Side-chain replacements in a nanobody directed at gamma-glutamylcyclotransferase

The site on this Planctomycetota gamma-glutamylcyclotransferase posed a mixed chemical problem. Nonpolar side chains on its helices lay close to arginines and glutamates, so a binder had to cover greasy surface while accommodating charges that are costly to strip of water. All structures and binding effects described here came from calculation rather than experiment.

Target sequence: MKPLLAVYGLLRRGERLSGILRESRLLETTTLPGFDLYDLGDYPAAVPGTGGITVEVYELPGDSLLALLDEAEGVHEVPPLYRRERVGEWHLYLYARPLVGSPRIPSGDWLA

Starting nanobody (VHH) sequence: EVQLVESGGGLVQAGGSLRLSCVASGIMTDDDLMAWYRQPPGNERDWVATILRSATAEADSVKGRFTVSRDNAKNTLYLQMNSLEPEDTATYYCWDNDNDIWGQGTLVTVSS

Predicted starting complex, target first:
Amino acid sequence: MKPLLAVYGLLRRGERLSGILRESRLLETTTLPGFDLYDLGDYPAAVPGTGGITVEVYELPGDSLLALLDEAEGVHEVPPLYRRERVGEWHLYLYARPLVGSPRIPSGDWLA
Amino acid sequence: EVQLVESGGGLVQAGGSLRLSCVASGIMTDDDLMAWYRQPPGNERDWVATILRSATAEADSVKGRFTVSRDNAKNTLYLQMNSLEPEDTATYYCWDNDNDIWGQGTLVTVSS
């Protein structure tokens, strides 16, 4: 079964890291409830919350791409920049550092 | 303007090895997302392998046989191809995500 990834920031279509997903298939764009989105300037941070975030859901060609994605999202930094979690059948990168003074994005949509 | 030039292709017997090179005209860093693709005769271009910093991903068809690497001091991306099979016959291209550019390709022919 090919992995599914929901993305909300720099991996979205047209954003700086979207090239990692060049061989992945975009399945849908939708709102994922249960998360709030914050503006860190150069990229966004999603954390658990009461709102919703706009995500693009991709079918990845295989599990090997997850290693590249983890590298791009700083999963192995100390402390991690993001952590990869499961929400249902979707992988999702959640911000793993403190949100100090960062403004909330009320729309939940990084591109809006 | 960045340009990419592939080399190292040629005729090789099944079971043999080749190393492809892709020289970039611009400065290459660990933060550059780069990849190898291949186009078999009469077919669409297929993804082969991708590198970002120390992380790599490979298509299932080449995993364990092909290794992507780079030498930033030489502005060069490599593809080490071992245990070559006739099905590996293709024109091989390198791709640079940040500039969305391709090289001209280098032909690899694997004879049985």

Residues were numbered sequentially along each chain, not by an antibody scheme. At the outset, the binder's CDR2 lay along target residues L65, L68, E71 and A72, while CDR1, CDR3 and the framework met the target's G19, I20, R22 and E23. Each mutant carried replacements in the binder and was compared with the baseline, the best design up to that point.

Mutant 1. The binder was altered by S54G in CDR2 and N97Q in CDR3. S54 had grazed target E71, and N97 had grazed target R16 and G19. The predicted grip on the target was greatly loosened, and no reliable bound arrangement emerged. Glycine adds flexibility and glutamine lengthens the amide side chain, but neither could be singled out as the cause.

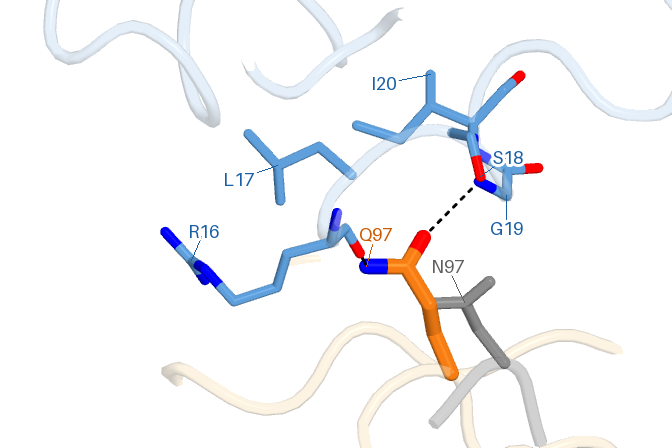
N97Q beside target residues R16 to I20, with the old side chain in gray, the new one in orange and the target's residues in blue. Only one of the repeated predictions is pictured each time, with dashes for its possible hydrogen bonds; a bond that most other predictions lack is treated as absent in the text.

Mutant 2. L33F changed a CDR1 leucine that had rested against target I20. Judged against the baseline, the modelled hold was far looser, and the binder's placement became uncertain. Phenylalanine is also nonpolar, so the likelier problem was the bulk and rigidity of its ring.

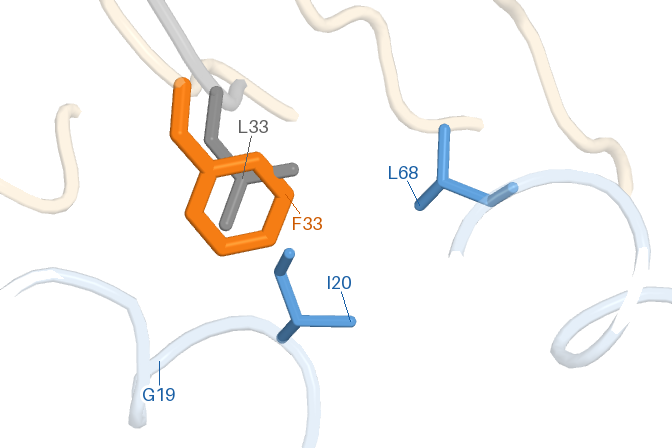
L33F with target G19, I20 and L68.

Mutant 3. A55G removed a CDR2 methyl group that had lain against target L68 and E71. The mutant was expected to bind less avidly than the baseline, and it had no dependable bound structure. In this sequence, the loop may have needed alanine's contact or its restraint on the backbone.

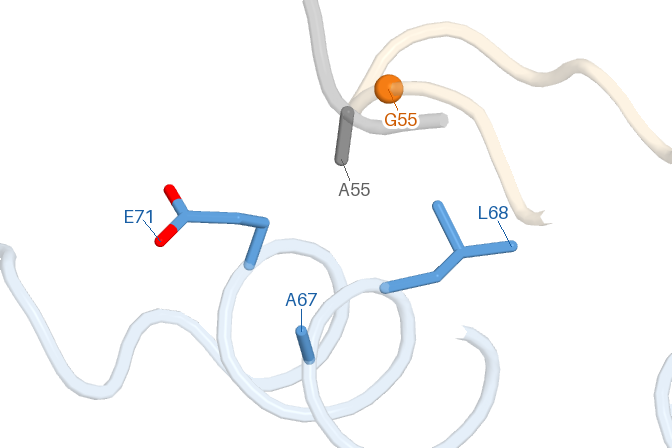
A55G near target A67, L68 and E71.

Mutant 4. R53Y and A57M were combined in CDR2. R53 had formed a salt bridge with target E71 and a hydrogen bond to its backbone, while A57 had nestled against target L65 and L68. Predicted binding deteriorated sharply, and the complex could not be modelled with confidence. Loss of the charge or crowding by methionine could each have contributed.

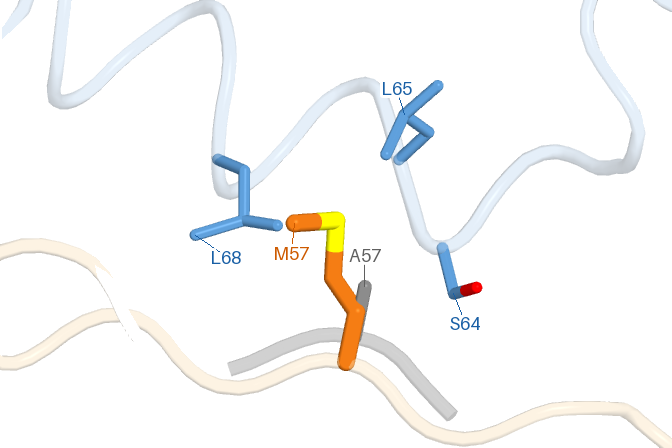
A57M laid onto the earlier design's pose, with target S64, L65 and L68.

Mutant 5. T56V and E58F were introduced in CDR2. T56 had brushed target S64, A67 and L68, and the backbone of E58 had hydrogen-bonded to target S64. The pair helped predicted binding greatly and was carried into a new baseline. V56 remained peripheral, and F58 kept the backbone bond. Binder W47 gained contact with target P61, and binder L52 reached target L68 as A57 withdrew from it. A less polar loop may have seated better on the helix, although neither replacement could be credited alone.

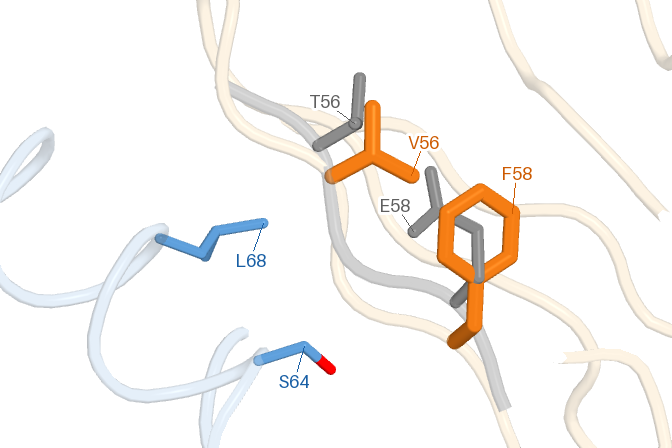
T56V and E58F with target S64 and L68.

Mutant 6. The binder received S54R, at a CDR2 serine that had no steady target contact in this baseline. Its computed grip stayed about as it was, and serine was retained. The arginine only skimmed target E71, forming no salt bridge. An opposite charge nearby apparently offered little without a geometry that let the two pair.

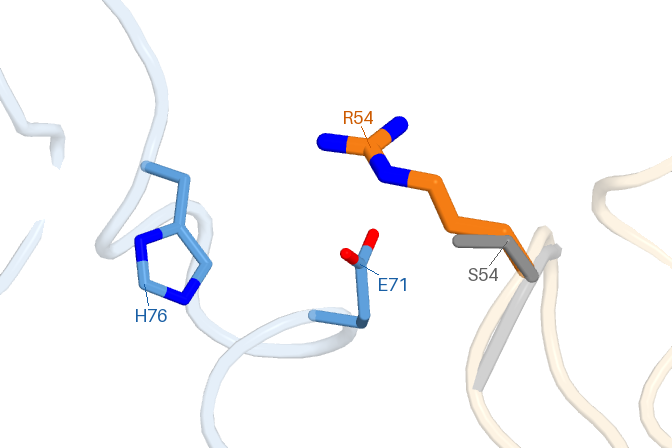
S54R with target E71 and H76.

Mutant 7. L52Y replaced a CDR2 leucine that had leaned on target L68 and A72. The mutant's predicted hold was firmer than the baseline's, and the replacement was adopted. Tyrosine kept those contacts, and binder A57 regained target L68, although binder R53 lost its salt bridge and hydrogen bond to target E71. The broad ring probably covered the nonpolar patch well enough to outweigh those losses.

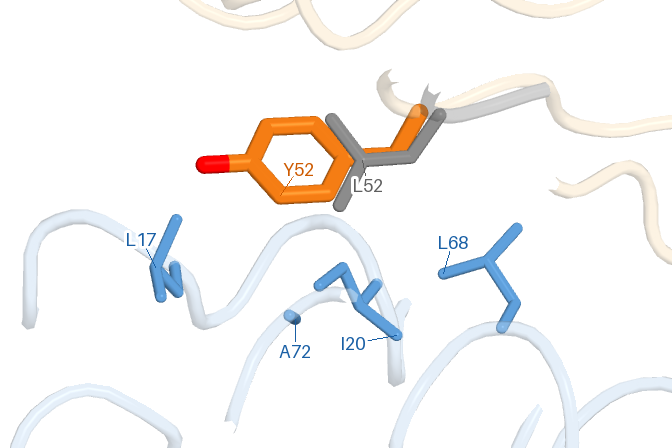
L52Y among target L17, I20, L68 and A72.

Mutant 8. Y52N exchanged that ring, which had covered target L68 and A72, for a short amide. The mutant was predicted to bind far less avidly than the baseline. Asparagine still reached L68 but no longer met A72. Smaller and more polar than either leucine or tyrosine, it probably left the patch poorly covered.

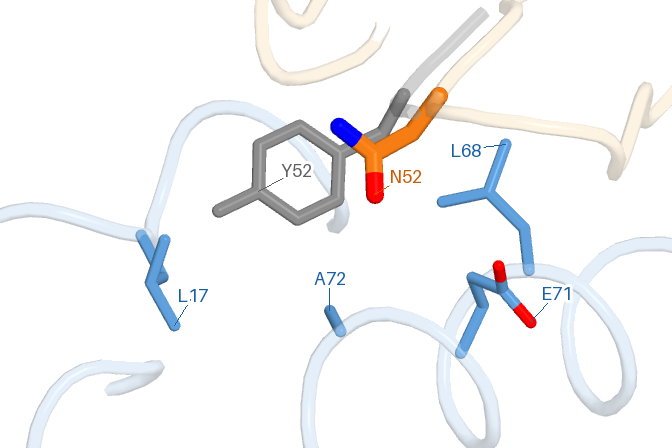
Y52N with target L17, L68, E71 and A72.

Mutant 9. S54D in CDR2 was paired with W95D in CDR3. S54 had lightly touched target E71, and W95 had lain against target R22. Relative to the baseline, computed binding deteriorated. D95 formed a salt bridge with R22, but D54 found no steady partner. Binder Y37 lost its hydrogen bond to R22, and binder A55 and A57 parted from target E71 and L68, respectively. Repulsion between D54 and E71, or the cost of desolvating D95, may have outweighed the new ion pair.

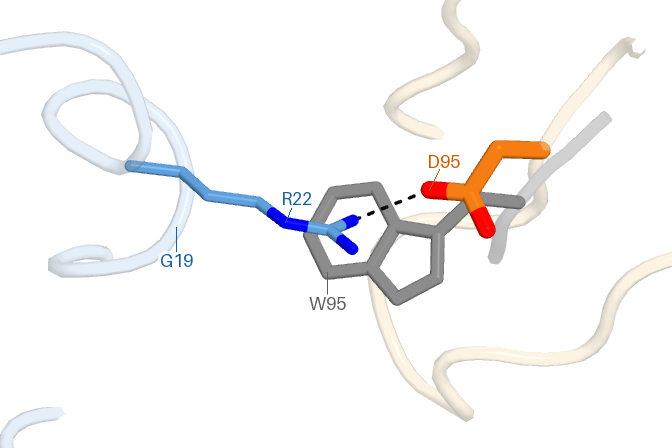
W95D with target G19 and R22.

Mutant 10. L33G and S54Y were made together. L33 had covered target G19 and I20, while S54 had sat at the fringe of target E71. The pair hindered predicted binding. Neither new residue held a steady contact, although binder Y52 reached target I20, and binder W95 and N97 engaged target G19. These adjustments may not have made up for the missing leucine, but the effect of Y54 could not be separated.

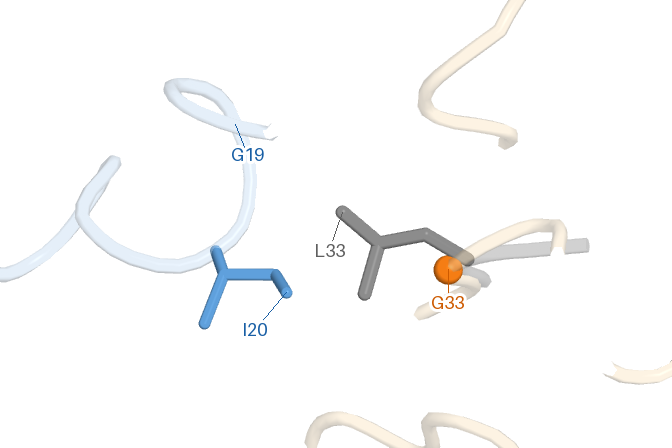
L33G beside target G19 and I20.

Mutant 11. The binder was altered by Y52L and F58E, which restored the starting residues at both positions. Y52 had contacted target L68 and A72, and the F58 backbone had bonded to target S64. The modelled grip was loosened. Those contacts persisted, and binder R53 recovered its salt bridge and hydrogen bond to target E71. As in mutant 7, the design with tyrosine was favored over the one with those polar links, though F58E may have shared responsibility here.

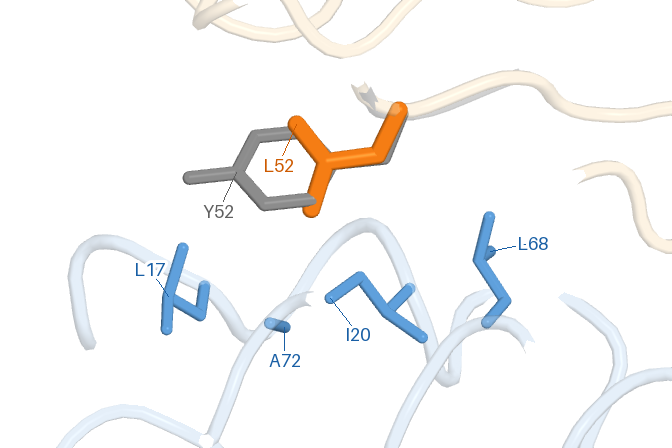
Y52L among target L17, I20, L68 and A72.

Mutant 12. N97G removed a CDR3 side chain that had made glancing contact with target R16 and G19. The predicted hold was neither appreciably firmer nor looser, and the baseline stood. Glycine made no lasting contact, while binder W95 settled against G19. The asparagine seemed to contribute little that a neighbor could not supply.

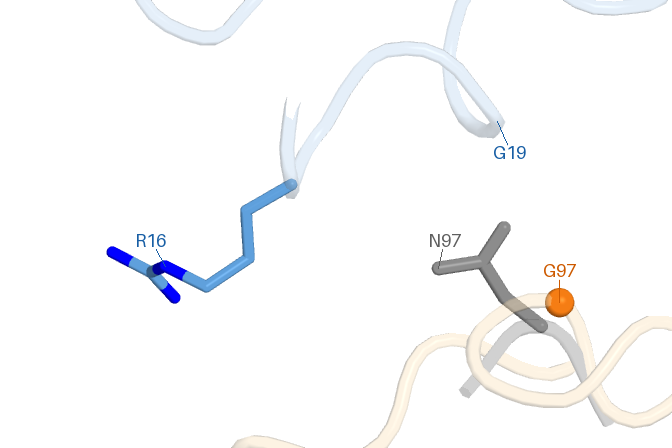
N97G near target R16 and G19.

Mutant 13. D32N neutralized a CDR1 aspartate that had no persistent contact with the target. The mutant was expected to bind about as well as the baseline and was not adopted. N32 likewise stayed clear of the target, so its charge state probably mattered little. A hydrogen bond appeared between binder S54 and target E71 without evident benefit.

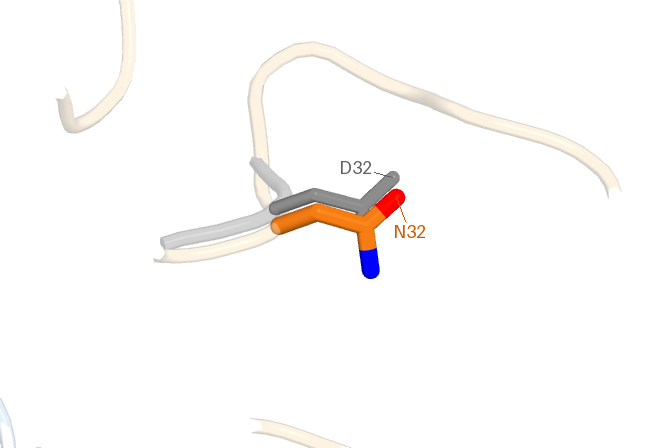
D32N, with no target residue close enough to be drawn.

Mutant 14. W95Q replaced the CDR3 indole that had rested against target R22. Predicted binding persisted essentially unchanged, and tryptophan was kept. Glutamine only brushed R22, and binder Y37 lost its hydrogen bond to that arginine, but binder D100 gained a salt bridge with it. One way of engaging R22 appeared to compensate for another.

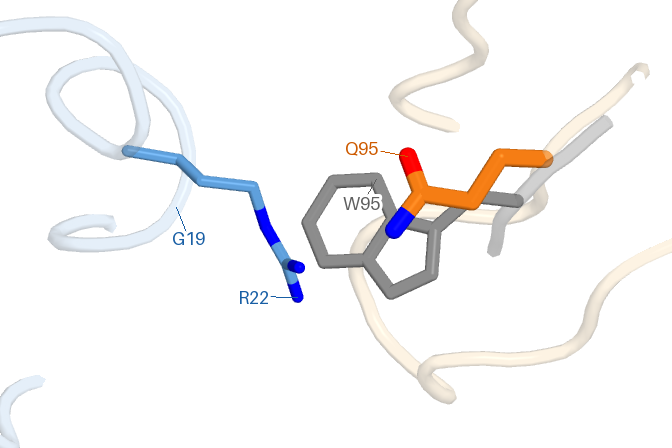
W95Q with target G19 and R22.

Mutant 15. R53F changed a CDR2 arginine that still leaned on target E71 but no longer formed a salt bridge. The replacement was roughly neutral for computed binding and was not carried forward. Phenylalanine had no consistent target contact, suggesting that the arginine's remaining contact was dispensable in this baseline.

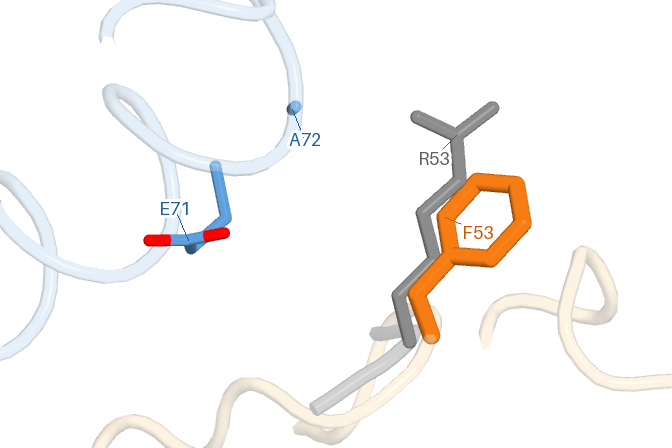
R53F with target E71 and A72.

Mutant 16. The binder received A57V, at a CDR2 alanine that had fitted against target S64, L65 and L68. Its predicted grip was greatly loosened. Valine touched the same residues, but binder W47 lost target P61, and the backbone bond from binder F58 to S64 disappeared. The branched side chain probably wedged the strand away from the helix.

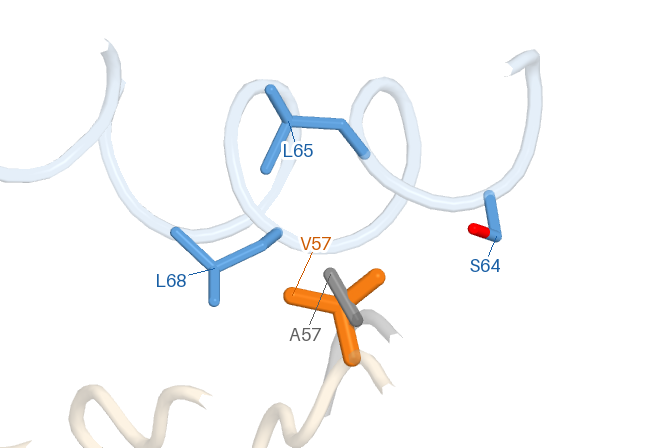
A57V against target S64, L65 and L68.

Mutant 17. A55G was tested again, now in the baseline containing Y52, V56 and F58, where A55 still contacted target L68 and E71. The mutant's modelled hold was firmer, and it became the baseline. Glycine only grazed those residues and binder R53 left E71, while binder S54 gained a hydrogen bond to it. That bond had brought no clear gain in mutant 13, so the contacts did not fully explain the result. The contrast with mutant 3 suggested that extra flexibility paid off only once the surrounding loop was better seated.

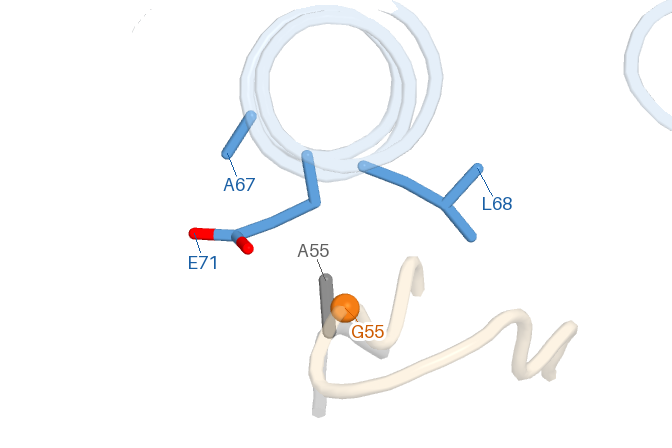
A55G near target A67, L68 and E71.

Mutant 18. A57V was repeated in the presence of G55, with A57 again lying against target S64, L65 and L68. The mutant was expected to bind far less avidly than the baseline. Valine kept those contacts, but binder W47 again lost target P61, F58 lost its bond to S64, and Y52 also parted from L68. The nearby glycine apparently could not relieve the crowding.

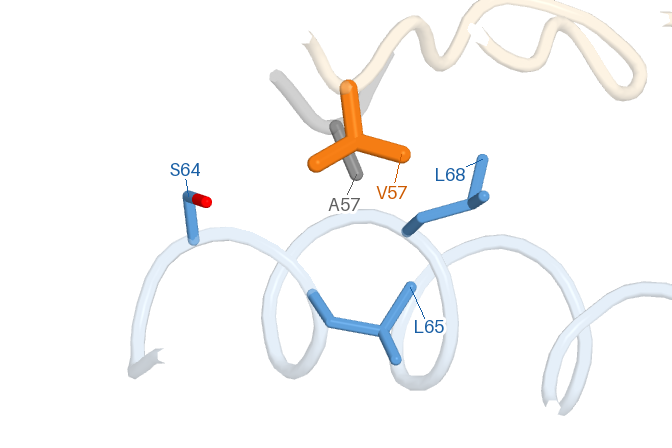
A57V with target S64, L65 and L68.

Mutant 19. W95S and D100Y were combined in CDR3. W95 had lain against target R22, whereas D100 had lacked a stable contact. Predicted binding deteriorated relative to the baseline. Binder S95 and N97 hydrogen-bonded to R22 and Y100 leaned on it, while binder Y37 lost its bond there. The new contacts did not account for the decline. One possibility was that removing D100 denied the binder the compensating salt bridge seen in mutant 14.

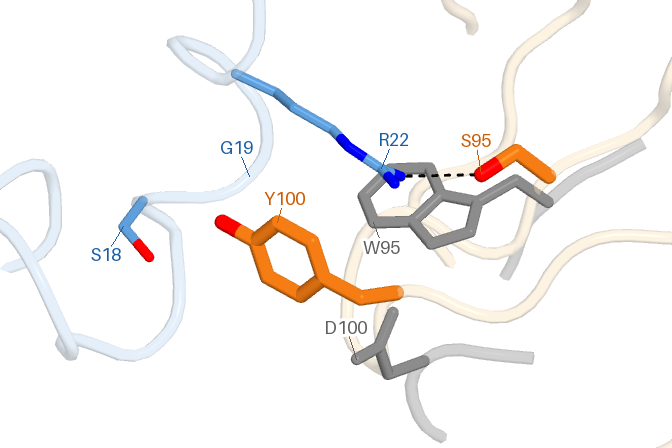
W95S and D100Y with target S18, G19 and R22.

The best design overall was mutant 17, which carried L52Y, A55G, T56V and E58F. It had a confidently modelled interface and was predicted to bind far better than the starting nanobody.

Final sequence: EVQLVESGGGLVQAGGSLRLSCVASGIMTDDDLMAWYRQPPGNERDWVATIYRSGVAFADSVKGRFTVSRDNAKNTLYLQMNSLEPEDTATYYCWDNDNDIWGQGTLVTVSS

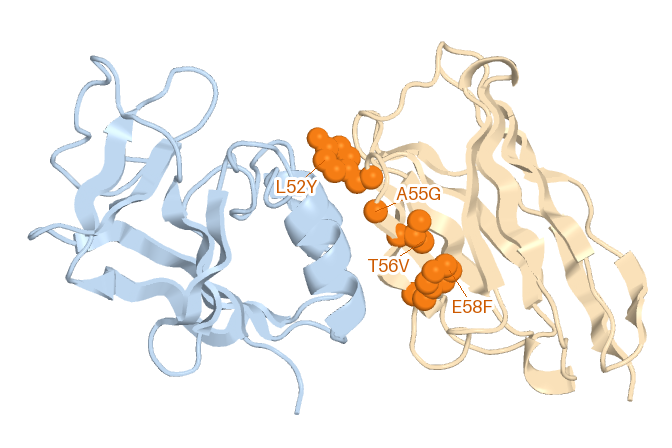
The whole final complex, with the target in pale blue, the binder in pale orange and the side chains that differ from the start as orange spheres.

Taken together, the predictions favored close nonpolar coverage of the target's helices, chiefly by CDR2. Binder position 52 did best with a large aromatic residue, with tyrosine finally spanning target L17, I20, L68 and A72. Position 57 favored a small alanine against target S64, L65 and L68, which left room for the backbone bond from position 58 to S64. V56 and F58 were favored as a pair, and G55 was favored alongside them and Y52 but not in the starting sequence. Leucine suited position 33, over target G19 and I20. The binder's T50 against target L68, Y37 against R22 and E23, and W47 against E23 and P61 also carried the interface, but were never varied.

Binder positions 32, 53, 54, 95 and 97 each tolerated a single replacement without predicted gain. The predictions argued against a short polar residue at 52, added bulk at 57 and phenylalanine at 33. They also gave little reason to pursue salt bridges to target R22 or E71 at the expense of nonpolar fit.